The target was bacterial 2-amino-4-hydroxy-6-hydroxymethyldihydropteridine diphosphokinase.

Target sequence: MAKVFLSLGSNLGDRVMQLRQAVRAIADHEAVELVKSSSVYETEPVGDVPQQNFYNIVIEVTTDLSPHELLELAHTVERSLNRKRKLHWGPRTIDVDILLYNNSLINEEDLVIPHPEMLKRAFVLVPLLEIEPDIVLPRGEVALDYLHEVAGQKAEKIGSLV

Starting binder sequence: NKETKKIIKFIMKAAKAAAKKKDPRKDLFKIFINFFQQDKKTLKEIYKELKKKLKKLEKKKSKKEKLAKKFIKKALKLLKAMIKNSQ

This is the structural model for those sequences.
Amino acid sequence: MAKVFLSLGSNLGDRVMQLRQAVRAIADHEAVELVKSSSVYETEPVGDVPQQNFYNIVIEVTTDLSPHELLELAHTVERSLNRKRKLHWGPRTIDVDILLYNNSLINEEDLVIPHPEMLKRAFVLVPLLEIEPDIVLPRGEVALDYLHEVAGQKAEKIGSLV
Amino acid sequence: NKETKKIIKFIMKAAKAAAKKKDPRKDLFKIFINFFQQDKKTLKEIYKELKKKLKKLEKKKSKKEKLAKKFIKKALKLLKAMIKNSQ
């Protein structure tokens, strides 16, 4: 079974409920086992466009799914939850991103692992380090050392999913 | 000021504990994440007080004090970056 970290984010509607539903949908898959879930963090959207702050978590799962099967699961969860809002091309209610899949290095058009933004975003680093403070990426990056790179980004703990 | 004193006590306790360990990363993370929860005013107060504590430690040259100083210097580096980038 592969050790996987996923980043989940929501900035529309009941953001905690969206995150709960997404985690449940992922964990209910027969080939997936939820291992850890971070606290919920409130973070600012990227850019200057006015919008609500994101709620973000990172989860650790184990899975027998391949990286591409896991990507398809993530897309299925996103489509399912975003369709409930019935918005055409509107803001997304949930984002699910693959951060790490074991120690794999994947660089494909539709799948890049480690996620290229994970060391550049407090909304990934902070919850990731909460559940795995010792994490080292496949190329040897010690994730804790990158907190200095995101020091200007908001990442405020607001509670837990459960 | 009470929140600052509480945080400084926590940092100093963690620095002592980390000096006894091979790998202080869990303790550093707990401190670093706390800084993300503080406003700029509180971060500046913590920075000022922690620098005072570091100066007192720099007068001592034991091996345990050397490890505690390294821990505190890492915390100060993050605080400085957060204060500079905070509003």

None of these binders was made or assayed; all structures and binding effects were computed predictions.

The first variant gave the binder tyrosine in place of Ile33, arginine in place of Lys77 and glutamine in place of Met82. Computed binding went down, and the starting design was kept. The original residues had rested against target Val126, His148 and Ala151, respectively. Added polarity at the nonpolar contacts may have hurt, but the variant could not be placed reliably on the target.

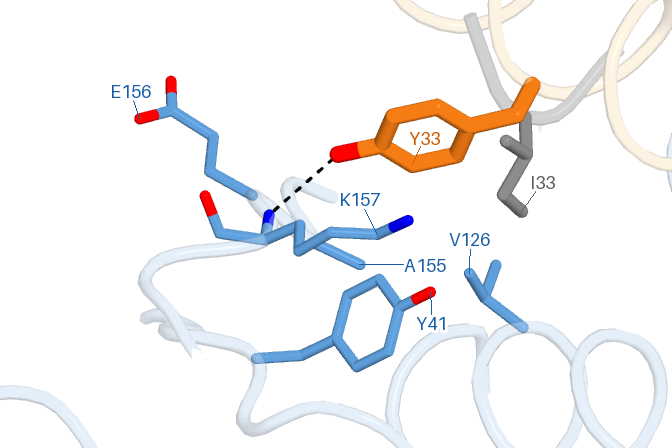
Tyrosine (orange) in place of binder Ile33 (gray), with target residues including Tyr41 and Val126 in blue. Dashes in these pictures mark polar contacts in a single prediction; the text follows the consensus of the predictions, so the two can differ.

Asparagine in place of Lys26, methionine in place of Lys77 and leucine in place of Met82 brought a predicted loss against the starting design. Binder Lys26 had touched target Pro133, which the shorter asparagine might not reach. No trustworthy complex emerged to check this.

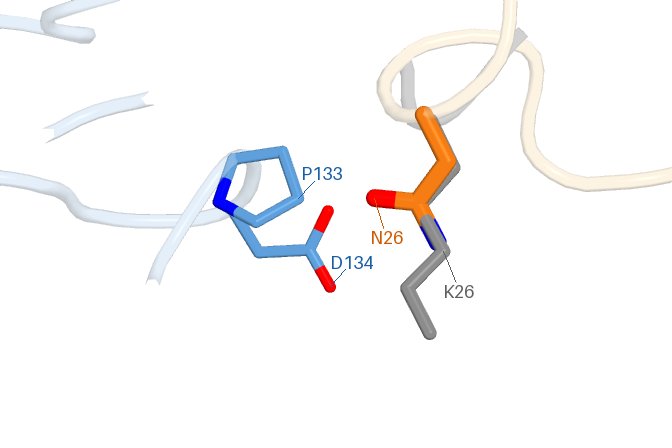
Asparagine in place of binder Lys26, overlaid on the earlier pose beside target Pro133 and Asp134.

The next variant combined glutamine in place of Leu28, tyrosine in place of Phe32, leucine in place of Lys77 and isoleucine in place of Leu78. It was computed to be favorable and became the best design so far. Binder Tyr32 kept target Leu144 but lost Leu147, while Gln28 only grazed Leu144, as leucine had. Ile78 stayed against target His148, Leu77 made no lasting contact, and Asn85 left target Gly152. Meanwhile, binder Phe36 gained target Ala122, Val150 and Ala155, so the benefit may have come indirectly, through fuller nonpolar packing.

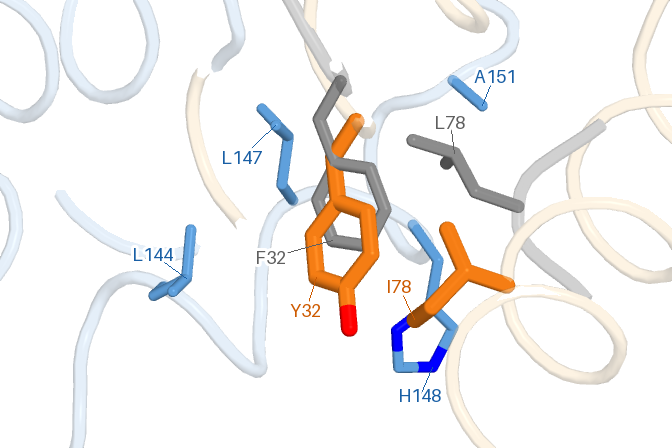
Tyrosine in place of binder Phe32 and isoleucine in place of Leu78, with target Leu144, Leu147 and His148.

With isoleucine in place of Phe36, leucine in place of Lys74 and histidine in place of Met82, the predicted effect was strongly negative. The binder gave up a ring spanning nonpolar target residues, Lys74's salt bridge to target Asp145, and a methionine lying against target Leu147, His148 and Ala151. Any of these could have mattered; the new arrangement was uncertain.

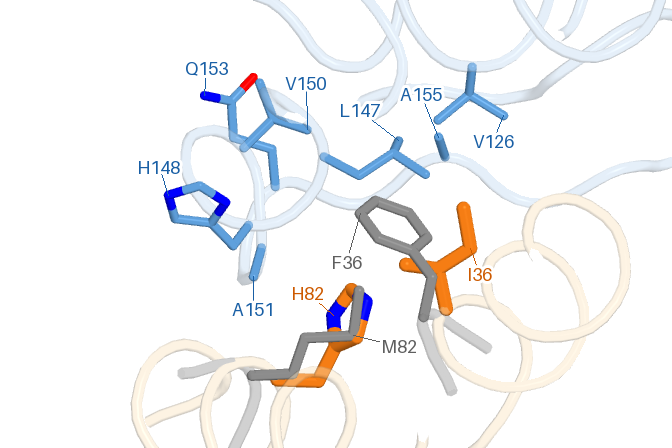
Isoleucine in place of binder Phe36 and histidine in place of Met82, with target Val126, His148 and Ala151.

Serine in place of Arg25 and arginine in place of Lys26 produced a predicted gain, and both were carried forward. Binder Arg25 had touched target Asp134 and Leu144 and hydrogen-bonded to the Asp134 backbone; the smaller serine sat against Pro133 and Asp134. Binder Arg26 kept target Pro133 and added a hydrogen bond to the Glu130 backbone, a role suited to arginine's long reach and donor groups. Binder Gln28 also settled onto target Leu144, while Phe29 left target Pro133. The new bond plausibly helped, though neither edit was tried alone.

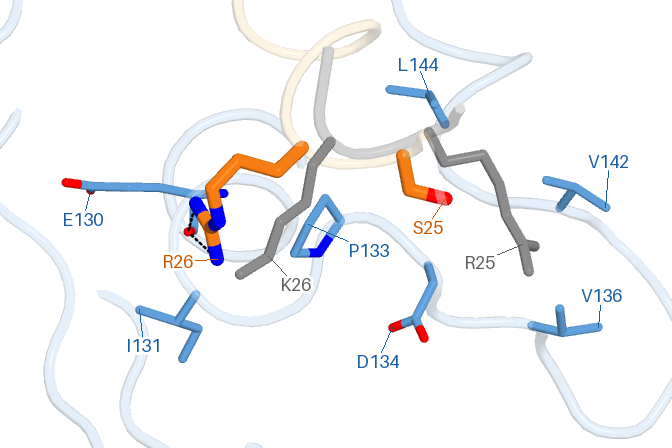
Serine in place of binder Arg25 and arginine in place of Lys26, with target Glu130, Pro133 and Asp134.

A variant with glutamate in place of both Asn34 and Lys53, and lysine in place of Met82, was inferior by the score to the best design so far. Positions 34 and 53 had no stable target contact before or after. Binder Lys82 kept target Ala151 and traded His148 packing for hydrogen bonds to the Ala151 and Gln153 backbones. Binder Phe29 and Ile33 gained packing, but Arg26 lost its hydrogen bond and Phe36 left target Val150, losses that perhaps outweighed the additions.

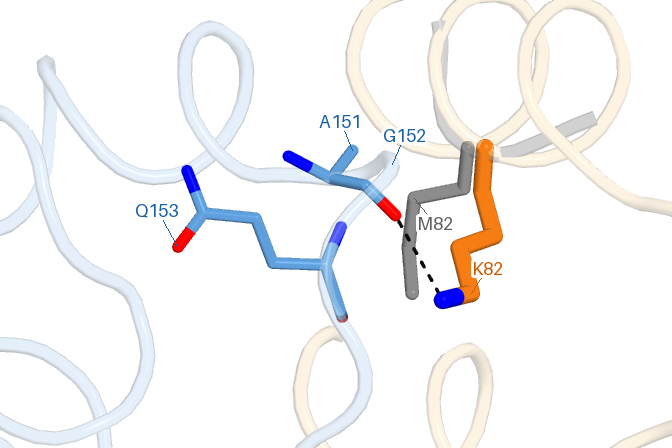
Lysine in place of binder Met82 near target Ala151 and Gln153, with the old binder overlaid on the new pose.

Lysine in place of Phe29, glutamate in place of Phe36 and isoleucine in place of Met82 sent computed binding sharply down. Binder Phe29 had lain across target Leu129, Glu130, Leu144 and Leu147, and Phe36 had also covered largely nonpolar surface. No dependable structure resulted, but stripping water from charged groups to bury them there would probably be costly.

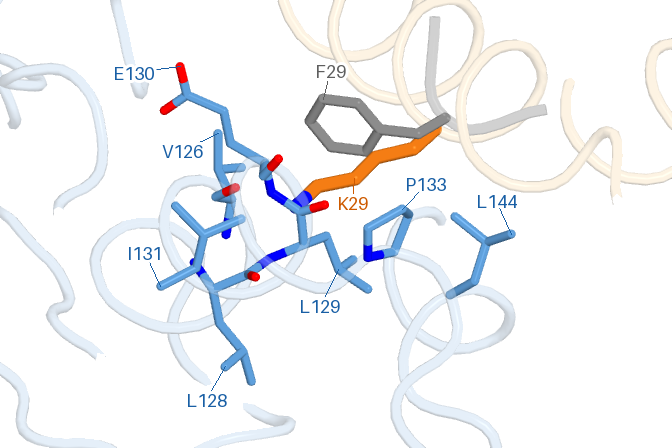
Lysine in place of binder Phe29, overlaid on the earlier pose with target Leu129, Glu130 and Leu144.

Glycine in place of Gln28, alanine in place of Phe29 and valine in place of Ala81 were computed to be highly unfavorable. The binding geometry was unresolved. Shrinking binder residues 28 and 29 likely uncovered target Leu144, glycine may have loosened the helix, and valine could have crowded target His148, which Ala81 had touched.

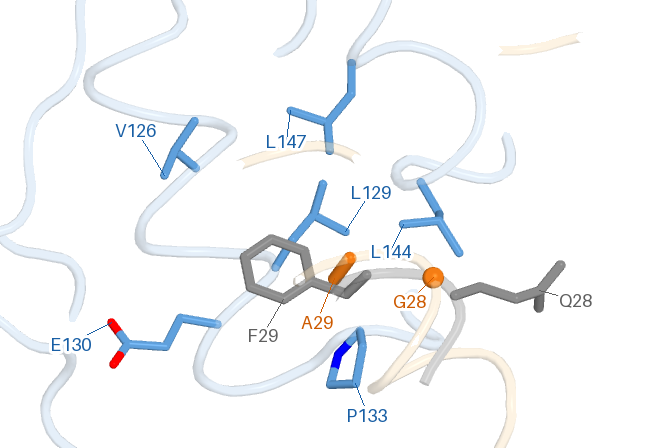
Alanine in place of binder Phe29 and glycine in place of Gln28, overlaid on the earlier pose with target Leu129, Leu144 and Leu147.

Next came methionine in place of Phe36, alanine in place of Glu49 and valine in place of Leu50. Computed binding went up, making this the best design so far. Binder Met36 kept target Val150 and Ala151 and gained Leu147, while giving up Ala122, Val126, Gln153 and Ala155. A flexible nonpolar chain may have fitted better despite its smaller footprint. Positions 49 and 50 made no steady contact with the target, but could have contributed through the binder's fold.

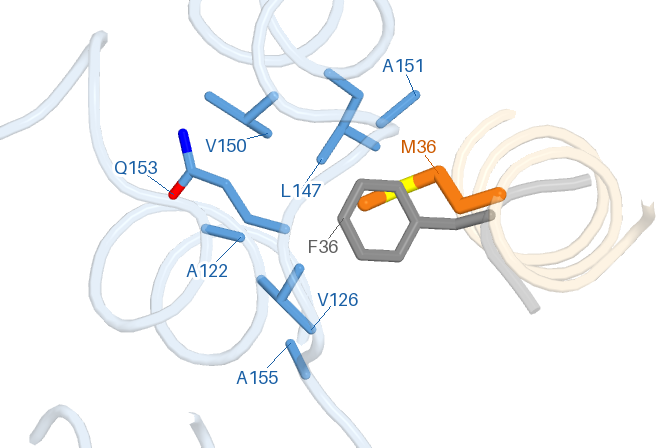
Methionine in place of binder Phe36, with target Leu147, Val150 and Ala151.

Arginine in place of Met36 and tyrosine in place of Asn85 gave a large predicted loss. The binder adopted a different pose, with Arg36 hydrogen-bonding to the target's Glu130 backbone. Binder Asn85 had bonded to the target's His148 backbone; Tyr85 instead bonded to those of Val150 and Gln153 and covered Val126, Leu147, Ala151 and Ala155. These new contacts apparently did not make up for the original fit.

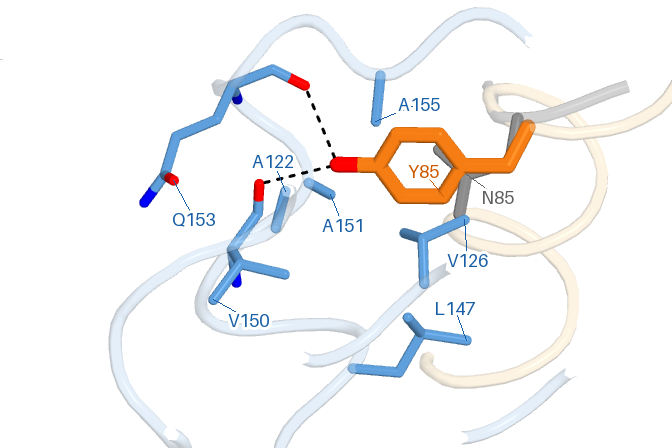
Tyrosine in place of binder Asn85 near target Val126, Val150 and Gln153, with the old binder overlaid on the new pose.

For glutamate in place of Asp23, asparagine in place of Met36, leucine in place of Ile78 and valine in place of Ala81, the predicted effect was very negative. Binder position 23, previously near target Asp134, remained like-charged, and short, polar asparagine seemed a poor match for methionine's nonpolar site. The model was too uncertain to show new contacts.

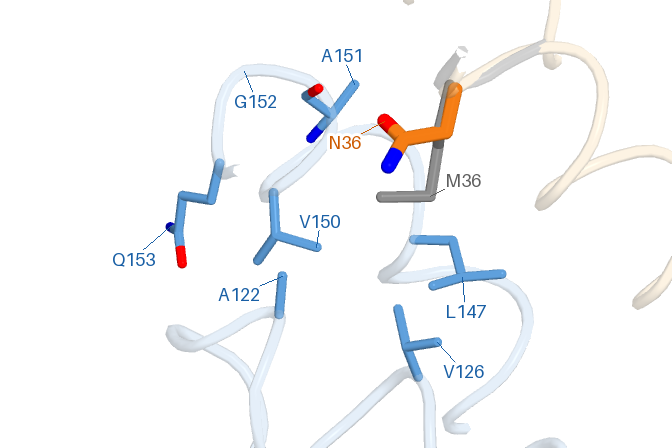
Asparagine in place of binder Met36, overlaid on the earlier pose with target Leu147, Val150 and Ala151.

Another variant carried glutamine in place of Tyr32, alanine in place of Met36, methionine in place of Lys74 and arginine in place of Met82. It was far inferior by the score and lacked a convincing placement. Likely causes included less nonpolar bulk against target Leu144, Leu147 and Val150, and removal of the charge paired with target Asp145.

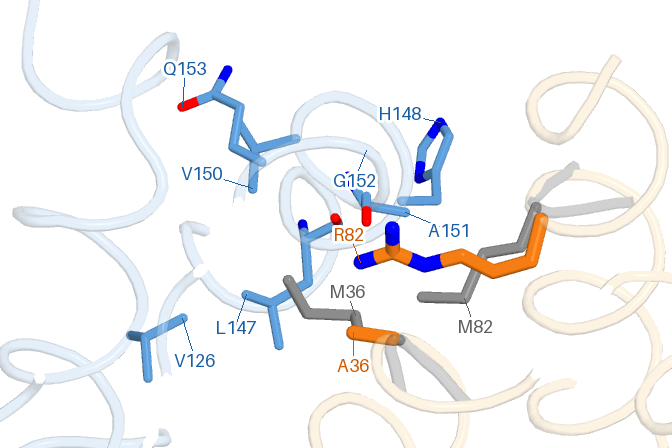
Alanine in place of binder Met36 and arginine in place of Met82, overlaid on the earlier pose with target Leu147, His148 and Ala151.

Serine in place of Tyr32, lysine in place of Ile33, isoleucine in place of Lys74 and valine in place of Asn85 were computed to be strongly unfavorable. New contacts could not be assigned, but the chemistry suggested a mismatch both ways. Polar groups replaced those packing against target Leu144, Leu147 and Val126, while nonpolar groups replaced the polar partners of target Asp145 and the His148 backbone.

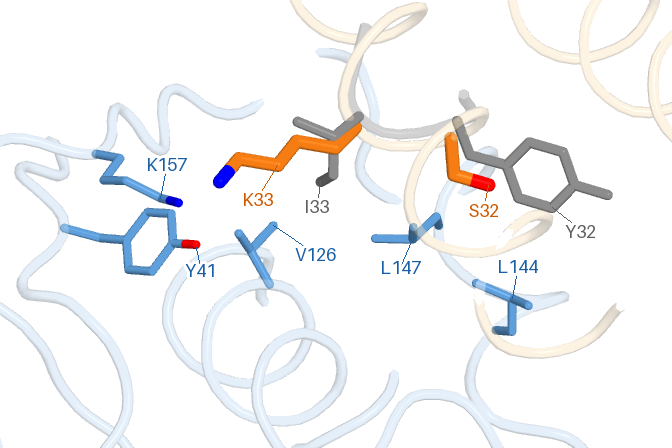
Lysine in place of binder Ile33 and serine in place of Tyr32, overlaid on the earlier pose with target Val126, Leu144 and Leu147.

With asparagine in place of Gln28 and histidine in place of Phe29, computed binding went down steeply. Both original binder residues had touched target Leu144. Although no reliable complex was obtained, histidine's smaller, more polar ring probably suited the target's leucines poorly.

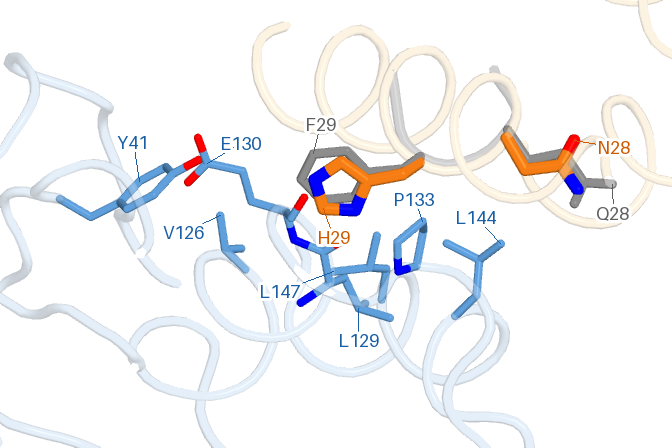
Histidine in place of binder Phe29 and asparagine in place of Gln28, overlaid on the earlier pose with target Leu129, Leu144 and Leu147.

Isoleucine in place of Phe29, histidine in place of Lys74 and arginine in place of Met82 led to a large predicted loss. In a shifted pose, binder Ile29 kept target Leu129 and Leu147 but lost Glu130 and Leu144, suggesting that nonpolar character alone was insufficient. His74 lacked the salt bridge, and Arg82 exchanged packing for a hydrogen bond to the target's Ala151 backbone. Binder Tyr32 left target Leu144 for Val126 and Ala151, and Arg26 lost its hydrogen bond as Ser25 gained one to target Asp134.

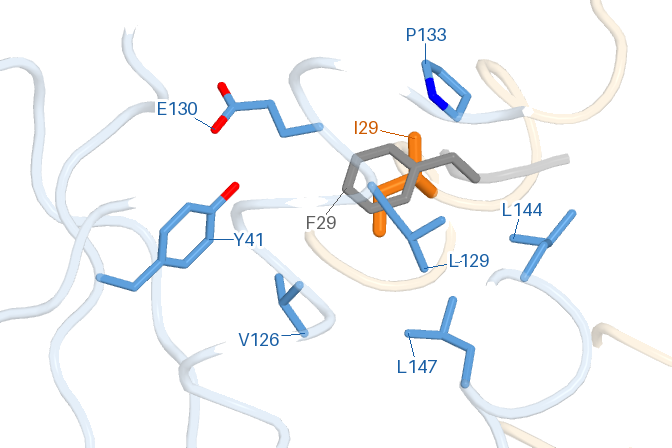
Isoleucine in place of binder Phe29, with target Leu129, Glu130, Leu144 and Leu147.

The best design overall was the variant that introduced Met36, far superior to the start by the score and with a confidently predicted interface. Its accumulated edits gave it Ser25, Arg26, Gln28, Tyr32, Met36, Ala49, Val50, Leu77 and Ile78.

Final sequence: NKETKKIIKFIMKAAKAAAKKKDPSRDQFKIYINFMQQDKKTLKEIYKAVKKKLKKLEKKKSKKEKLAKKFIKKALLILKAMIKNSQ

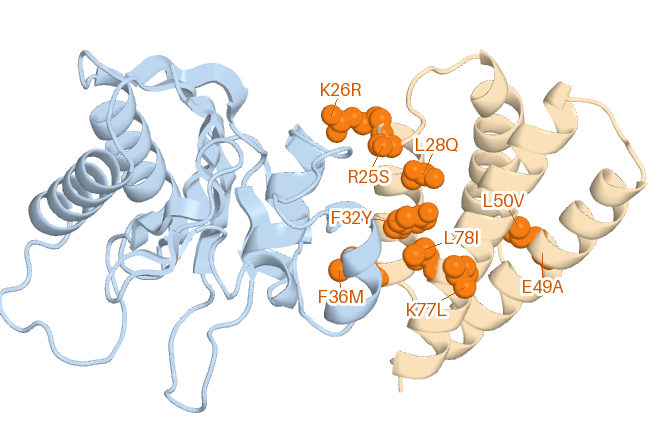
The final complex, with the target pale blue, the binder pale orange and side chains changed from the start as orange spheres.

The predictions favored a largely nonpolar face on the binder's second helix: phenylalanine at 29 and an aromatic ring at 32 against target Leu144 and Leu147, isoleucine at 33 against target Val126, and methionine at 36 against target Leu147, Val150 and Ala151. At the edges, they favored small Ser25, Gln28 beside target Leu144, and Arg26 reaching the target's Glu130 backbone. On the binder's fourth helix, they favored keeping Lys74 opposite target Asp145, with small Ala81, flexible Met82 and hydrogen-bonding Asn85 around target His148. They disfavored variants that put charged, strongly polar or tiny side chains on the nonpolar face, or that replaced Phe29, Lys74 or Met82 even with nonpolar residues. Because edits always came in groups, each preference for a single position remained an inference.